The binder covered a surface of the CENP-V/GFA domain-containing protein from Protostomia that combined a helix near the C-terminus, the tail beyond it, several strands and their neighbouring loops. Aromatic and aliphatic side chains lay there among charged ones. Structure-based predictions, rather than experiments, supplied every structure and binding effect described here.

The target had the sequence MTSEENSNKTEGEEQTPVKLVEITGGCHCGAVRYKAKTIEDVVLCDCNCSICAKKRLNGFVVRKEDFILLQGADNITIYTFNTGQAKHMFCKTCGVQSFYIPRSDPEGYSIMINCVDPGTVKSATKEAFDGRNWEQAVLTKHF

The starting design, a 79-residue minibinder, had the sequence GRLEARFARLRRELRRLRRQLIENPGSRRIRRELVRLAKETARALLEHGGEISPEDREEVRDVFRRAVFTLIDAKAYLQ

The predicted pose of the binder on its target:
Amino acid sequence: MTSEENSNKTEGEEQTPVKLVEITGGCHCGAVRYKAKTIEDVVLCDCNCSICAKKRLNGFVVRKEDFILLQGADNITIYTFNTGQAKHMFCKTCGVQSFYIPRSDPEGYSIMINCVDPGTVKSATKEAFDGRNWEQAVLTKHF
Amino acid sequence: GRLEARFARLRRELRRLRRQLIENPGSRRIRRELVRLAKETARALLEHGGEISPEDREEVRDVFRRAVFTLIDAKAYLQ
Repeated sequence: MTSEENSNKTEGEEQTPVKLVEITGGCHCGAVRYKAKTIEDVVLCDCNCSICAKKRLNGFVVRKEDFILLQGADNITIYTFNTGQAKHMFCKTCGVQSFYIPRSDPEGYSIMINCVDPGTVKSATKEAFDGRNWEQAVLTKHF
Repeated sequence: GRLEARFARLRRELRRLRRQLIENPGSRRIRRELVRLAKETARALLEHGGEISPEDREEVRDVFRRAVFTLIDAKAYLQ
């Protein structure tokens, strides 16, 4: 059996302490509100390959256990497409999407940075990705 | 064939490393390994993707795309 997990002491070398802060946010009209815990310095996905481009979605993912919907569960409509893996959630009243369930991590929530209340996220860095040609984009991208 | 076996291995390894990175998103070691594997998979798909069945190709591409999104999301955990 491989010993990759234990062969080079990388776990101690690669662990970075993570400070979590509480954020709040929601839709425009106030009917949908949430709180979450996240790191202070977030990275936003700026993908151009799908519904993200049409909606200008810039978001970051938090774990399901770090997200609490405070109100508005009955005021959310859900849009799914293709295989139904991503679940896009919108306030029924004002149409604003303040979070969704991403295809890439169905046990998490993608938080829309523009819907986070001011004063809790310290910095937000955009990470661009050309999702129109995955193979070539990956070969040229610096991760 | 050897080509189908190569893609099956890439798919399996992508799934494994992706899960490991989700569990430890700050790990630079896991990240480096997943980046290497994602680029290897991208090259294999460009060079040989047309030589396997559409069904097998799409299975590999689905896992590949999920791994790429995971790499992007995990970048927030690097300082």

Its second and third helices made most of the contacts. Each variant was built on the running best, initially this design, and compared with it. All mutations were in the binder.

The first variant was K39->E + F69->Y. K39, in helix 2, hydrogen-bonded to the backbone of target V138, L139 and K141, while F69, in helix 3, packed against target C45, C47, S104 and W134. The pair rendered the binder less sticky in the prediction and was dropped. No reliable pose emerged. Glutamate cannot donate hydrogen bonds to backbone carbonyls as lysine can, and tyrosine brings a hydroxyl into a largely nonpolar site, so either could have been responsible.

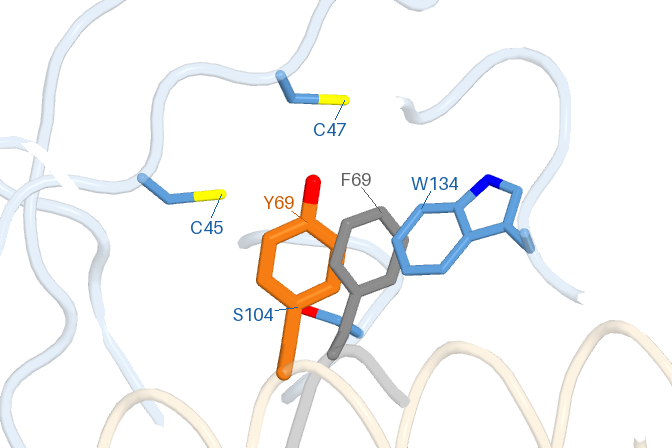
F69->Y is shown with target C45, C47, S104 and W134, with the old side chain gray, the new one orange and target residues blue. Throughout, dashed lines are the polar contacts of just the one model drawn; the text counts only contacts that most of the models share.

R29->H + K39->I changed a helix 2 arginine with no steady target contact, along with the same backbone-binding lysine. Predicted binding was reduced, and the starting design stayed. The complex could not be placed with confidence. Isoleucine has no side-chain donor, which suggested that the lysine's hydrogen bonds mattered, although R29->H was not tested alone.

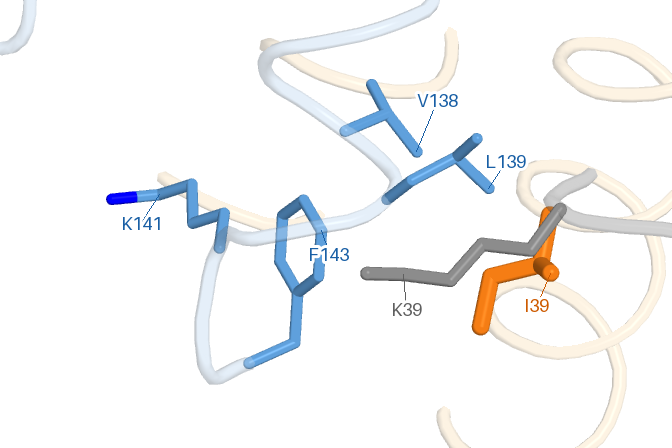
K39->I is shown with target V138, L139, K141 and F143.

In F64->I + K75->Q, both sites lay in helix 3. F64 rested on target W134, E135 and V138, and K75 formed a salt bridge with target E127. The modelled binder held the target less firmly and was set aside. Its pose was uncertain, but the loss of a broad aromatic face, of a charge pair, or of both offered a plausible explanation.

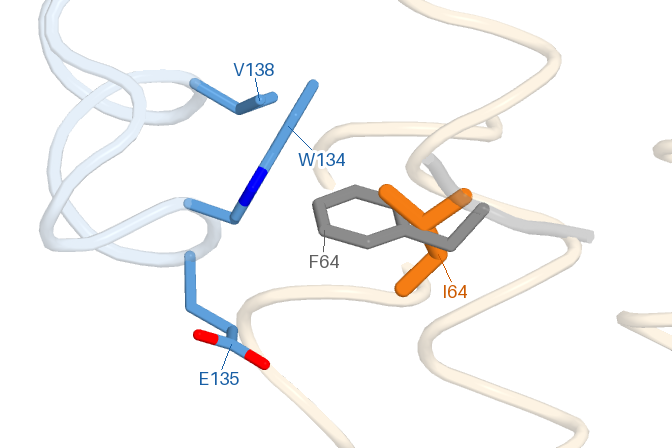
F64->I is shown with target W134, E135 and V138, with the variant laid onto the earlier design's pose.

R65->Q replaced a helix 3 arginine that packed on target W134 and lay close to target R103. It was predicted to enhance affinity and became the running best. Glutamine kept the tryptophan contact without setting one positive charge beside another, so relief of repulsion was the likely reason. Elsewhere, binder Y77 reached target V18, and binder K39 lost its hydrogen bond to target V138.

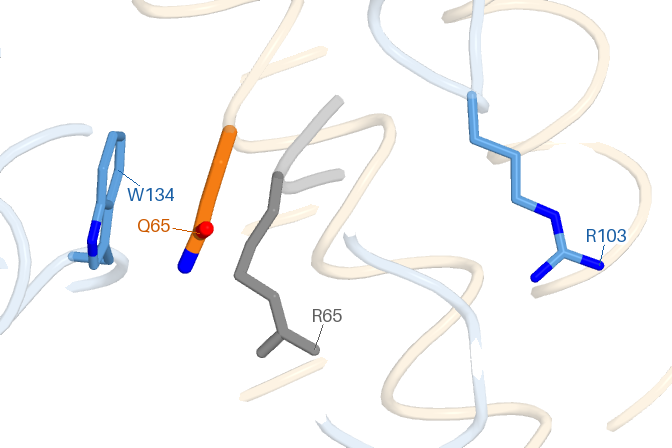
R65->Q is shown with target R103 and W134.

R15->I + K39->R altered a helix 1 residue that only grazed target S104, together with the lysine, which now bonded to the backbone of target L139 and K141 and packed on target F143. The pair produced a computed loss in binding and was not retained. I15 made no lasting contact. R39 kept the bond to K141 but merely packed on L139 and left F143, hinting that positive charge alone did not reproduce the lysine's fit.

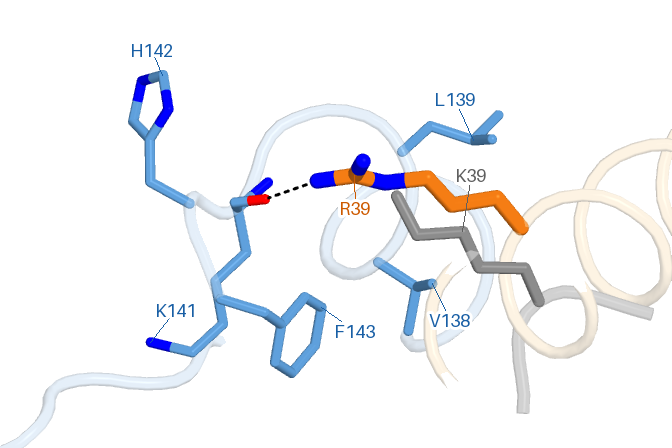
K39->R is shown with target V138, L139, K141, H142 and F143.

G26->R + R66->Y involved a loop glycine that brushed target E14 and T16, and a helix 3 arginine then hydrogen-bonded to target Y100. Predicted binding rose, and both mutations were carried forward. R26 packed on target V18, while Y66 lay against target Y100 and P102. Rings stack well against tyrosine and proline, and the longer loop residue added contact area, so both may have contributed.

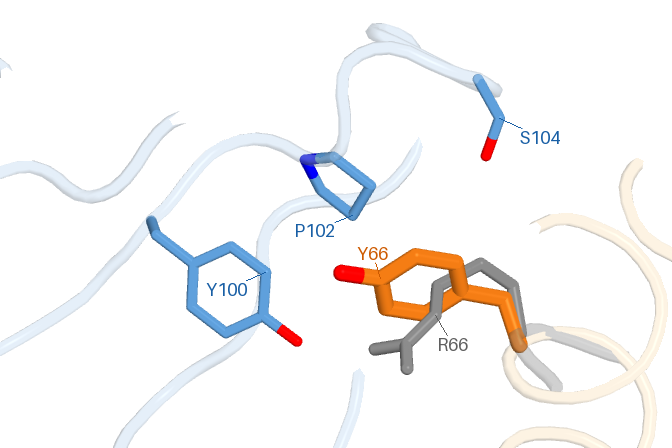
R66->Y is shown with target Y100, P102 and S104.

E33->R reversed the charge of a helix 2 residue that had no consistent contact with the target. It left the modelled binder about as sticky as before and was not adopted. The arginine also stayed clear of the target, which probably explained the indifference, although binder K75 picked up a contact with target F143.

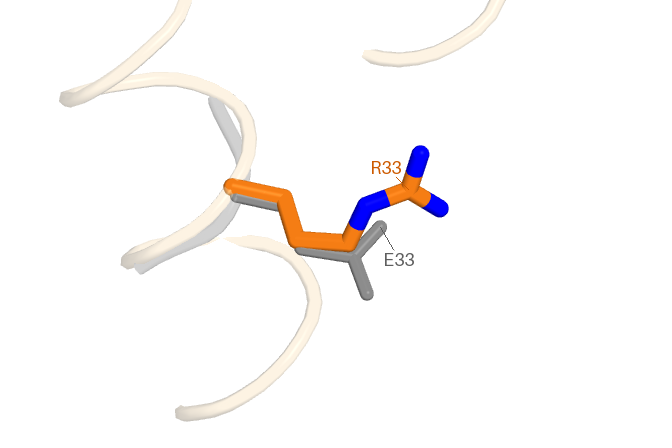
E33->R is shown with no target residue close enough to be drawn.

A42->Y + F64->M changed neighbours on the target helix. A42, in helix 2, sat against target E135, V138 and L139, and F64 against target W134, E135 and V138. Predicted binding was sharply reduced, and the pair was discarded. No dependable pose was obtained. Tyrosine may have been too large for the space that alanine occupied, while flexible methionine may have replaced the phenyl ring poorly.

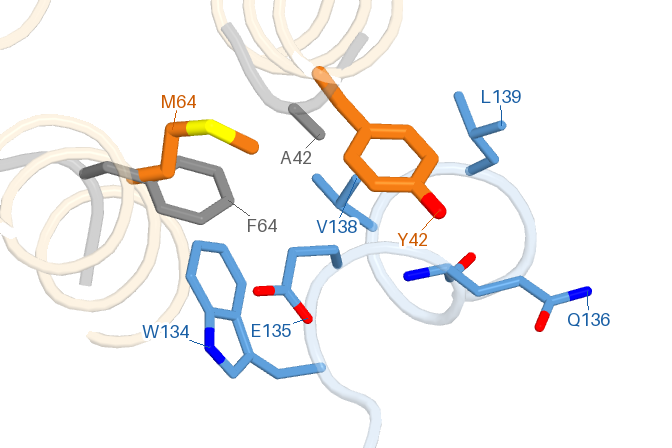
A42->Y + F64->M is shown with target W134, E135, Q136, V138 and L139.

In R19->S + A76->H, the helix 1 arginine had formed a salt bridge with target D105, and the helix 3 alanine had packed on target V42 and V43. The binder was predicted to hold the target far less firmly, so the running best stood. The binding arrangement was unresolved. Serine gave up the charge pair, and histidine probably crowded the strand, but their effects could not be separated.

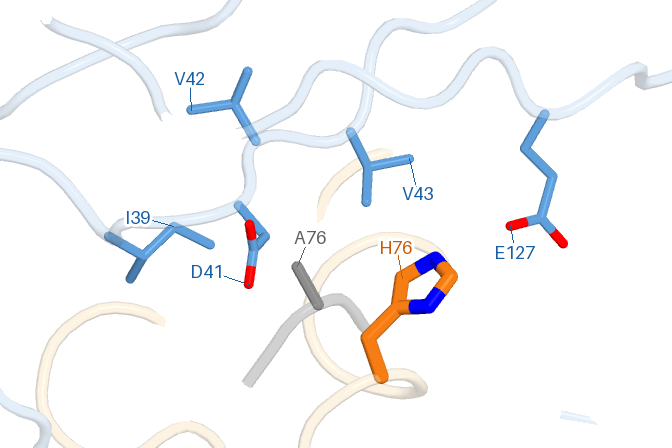
A76->H is shown with target I39, D41, V42, V43 and E127.

E55->A + Y66->H modified helix 3 at a glutamate away from the target and at the tyrosine resting on target Y100 and P102. It was predicted to enhance affinity and became the running best. A55 remained out of contact, whereas H66 kept the proline contact and hydrogen-bonded to Y100. Binder E59 also gained a salt bridge with target R103, and binder K75 packed on target F143. A smaller, polar ring may have suited this loop, though the alanine could have helped by stabilizing the binder helix.

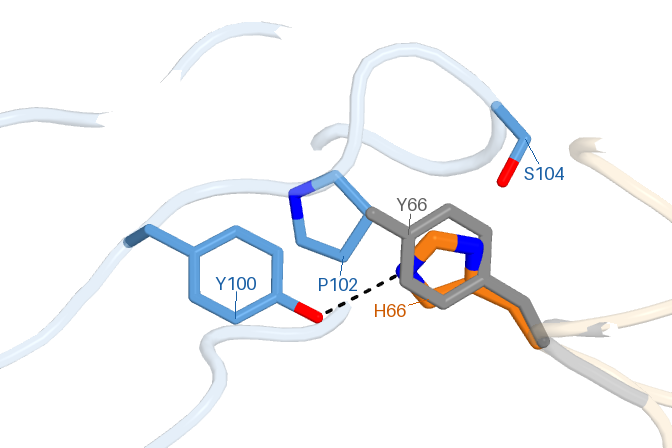
Y66->H is shown with target Y100, P102 and S104.

V68->L + K75->D also lay in helix 3. V68 nestled among target F129, W134, V138 and F143, while K75 paired with target E127 and touched F143, near target K141. The mutations produced a large predicted loss in binding and were rejected. Leucine no longer touched F129, and aspartate placed a negative charge beside E127. Both poorer packing and the exchange of attraction for repulsion probably counted.

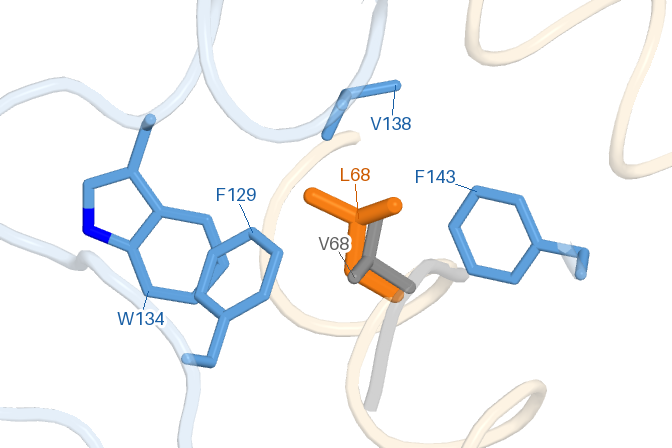
V68->L is shown with target F129, W134, V138 and F143.

V35->Y + V68->Q replaced a helix 2 valine that packed on target F143 and the valine within that same aromatic cluster. Computed binding dropped steeply, and neither mutation was kept. No trustworthy pose was found. Burying an amide among nonpolar groups is usually costly, and tyrosine may have obstructed the target's tail.

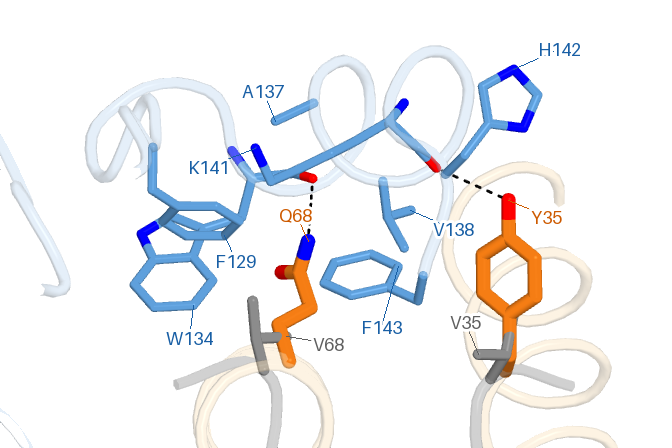
V68->Q + V35->Y is shown with target F129, W134, V138, K141 and F143.

R26->W + D73->F changed the loop arginine, which bonded to the backbone of target T16 and packed on target V18, and a helix 3 aspartate, which packed on target F60 and V61 and bonded to the V61 backbone. The pair made the binder much less sticky in the model and was abandoned. W26 lay on target Q15 and P17 instead, and F73 touched only V61. Both hydrogen bonds disappeared, as did the salt bridge from binder E59 to target R103, suggesting that the large rings disturbed the fit.

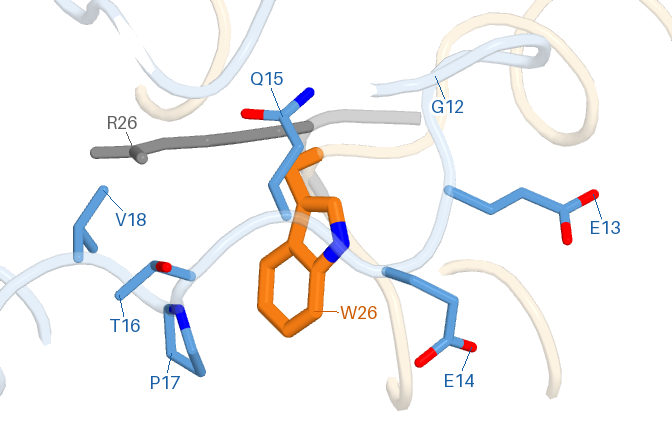
R26->W is shown with target Q15, T16, P17 and V18.

R57->E + D73->S combined a helix 3 position lacking steady contacts with the same aspartate beside target F60 and V61. Predicted binding improved, and this variant became the running best. E57 stayed off the target, while S73 preserved the packing and the backbone hydrogen bond. Helix 1 engaged further, with binder R15 touching target D105 and binder R18 bonding to the backbone of target D105 and G108, although some contacts went, including the bond from binder H66 to target Y100. Serine plausibly avoided the cost of burying a charge, but its contribution was not isolated.

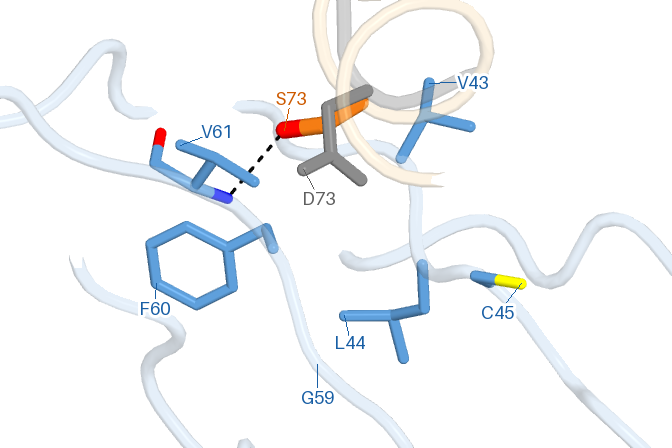
D73->S is shown with target V43, C45, F60 and V61.

P54->S + Y77->V affected opposite ends of helix 3, where P54 had no stable target contact and Y77 packed on target V18 and I39. The modelled binder held the target less firmly, and the pair was left behind. S54 just skimmed target T83, and V77 kept V18 but lost I39. The shorter side chain probably covered too little of this nonpolar patch.

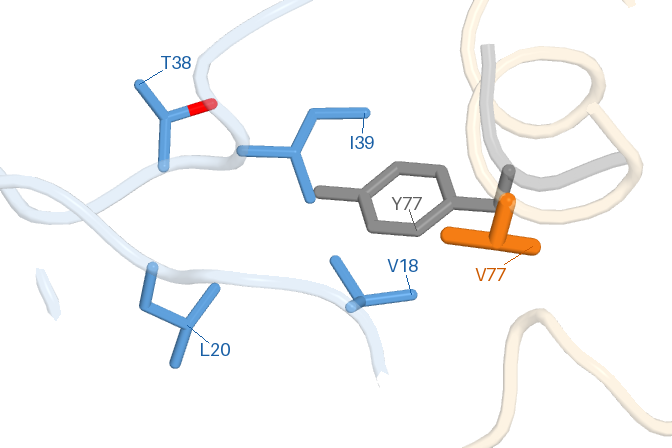
Y77->V is shown with target V18, L20, T38 and I39.

R19->Y replaced the helix 1 arginine that paired with target D105 and packed on target E107. It was predicted roughly to preserve affinity, and the running best was unchanged. Tyrosine kept only the E107 contact, while binder K39 regained its bond to target V138. The salt bridge thus appeared dispensable or readily compensated, which cast suspicion on A76->H in the earlier pairing with R19->S.

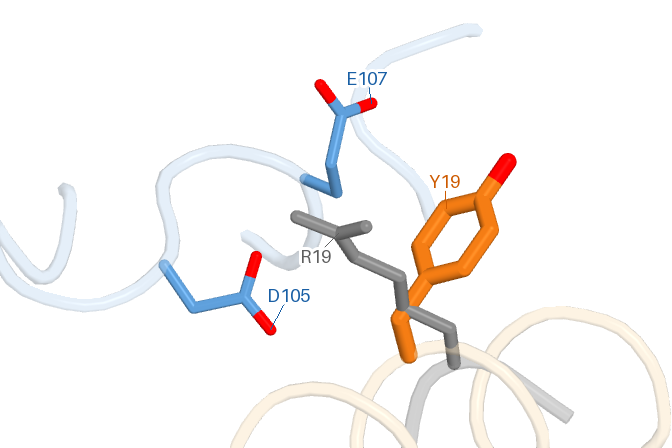
R19->Y is shown with target D105 and E107.

R61->Y + L71->F altered a helix 3 arginine salt-bridged to target E135 and a leucine of the same helix resting on target F143. It produced a predicted loss in binding and was not carried forward. Y61 packed on and hydrogen-bonded to E135, but without charge pairing. F71 still touched F143, whereas binder V68 and K75 no longer did, so the larger ring may have displaced the target's tail.

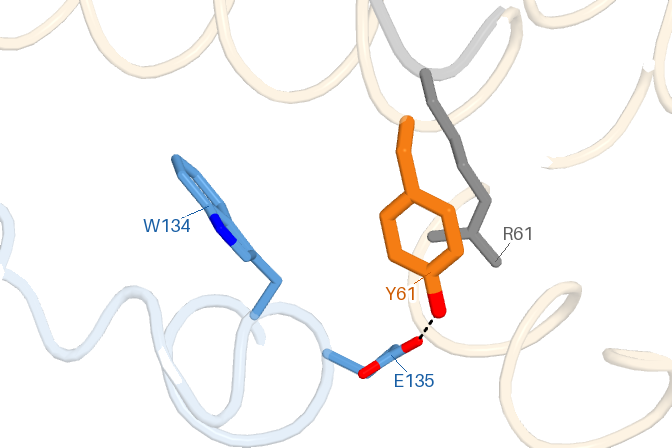
R61->Y is shown with target W134 and E135.

R26->G + S73->Q changed the loop arginine on target T16 and V18 and the serine against target F60 and V61. Predicted binding dropped markedly, and the variant was rejected. Glycine made no steady contact. Glutamine bonded to the backbone of target G59 and V61, yet binder R15 and R18 lost their recently gained contacts with target D105 and G108. The longer residue may have pushed the binder outward, compounding the loss of the loop contacts.

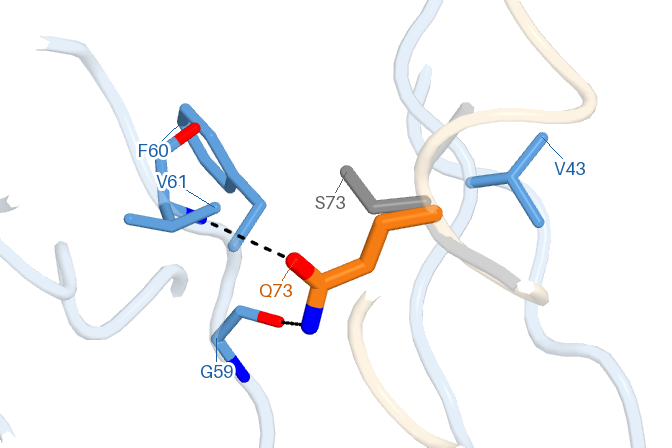
S73->Q is shown with target V43, G59, F60 and V61.

The best design overall was the one obtained with R57->E + D73->S. Relative to the start, it carried G26->R + E55->A + R57->E + R65->Q + R66->H + D73->S, and it was predicted to bind far better, with a confidently modelled interface.

Its sequence was GRLEARFARLRRELRRLRRQLIENPRSRRIRRELVRLAKETARALLEHGGEISPADEEEVRDVFQHAVFTLISAKAYLQ

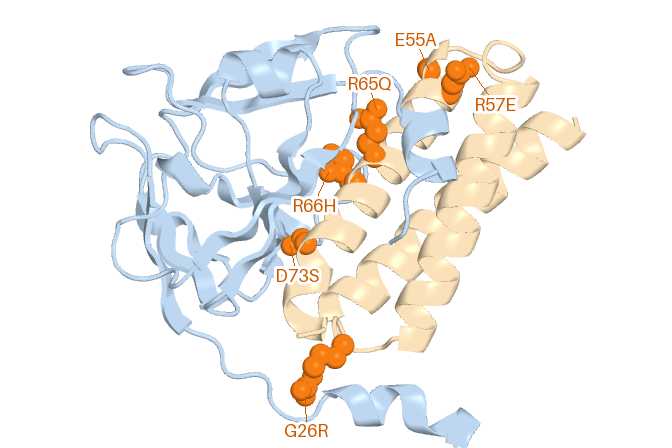
The final complex is shown with the target pale blue, the binder pale orange and the side chains that differ from the start as orange spheres.

Taken together, the predictions favored a closely fitted nonpolar core, with binder F64, V68, F69 and I72 covering target C45, F129, W134, V138 and F143, and binder V35 and L71 flanking F143. Around it they favored lysine at binder position 39 for the target backbone, and positive charges at 61 and 75 opposite target E135 and E127. Binder position 65 did better with neutral glutamine beside target R103, the clearest single-mutation result. The preferred designs also had a ring at 66, best of all histidine, a small polar serine at 73, and the reach of arginine at 26 and tyrosine at 77 toward target V18. Binder positions 19 and 33 tolerated the single substitutions tried.

The predictions disfavored bulk at binder positions 35, 42, 71, 73 and 76, a larger or polar residue at 68, an acid at 75, and the replacements tried for K39 and F64. Because those cautions came from paired mutations, they remained inferences about the individual positions.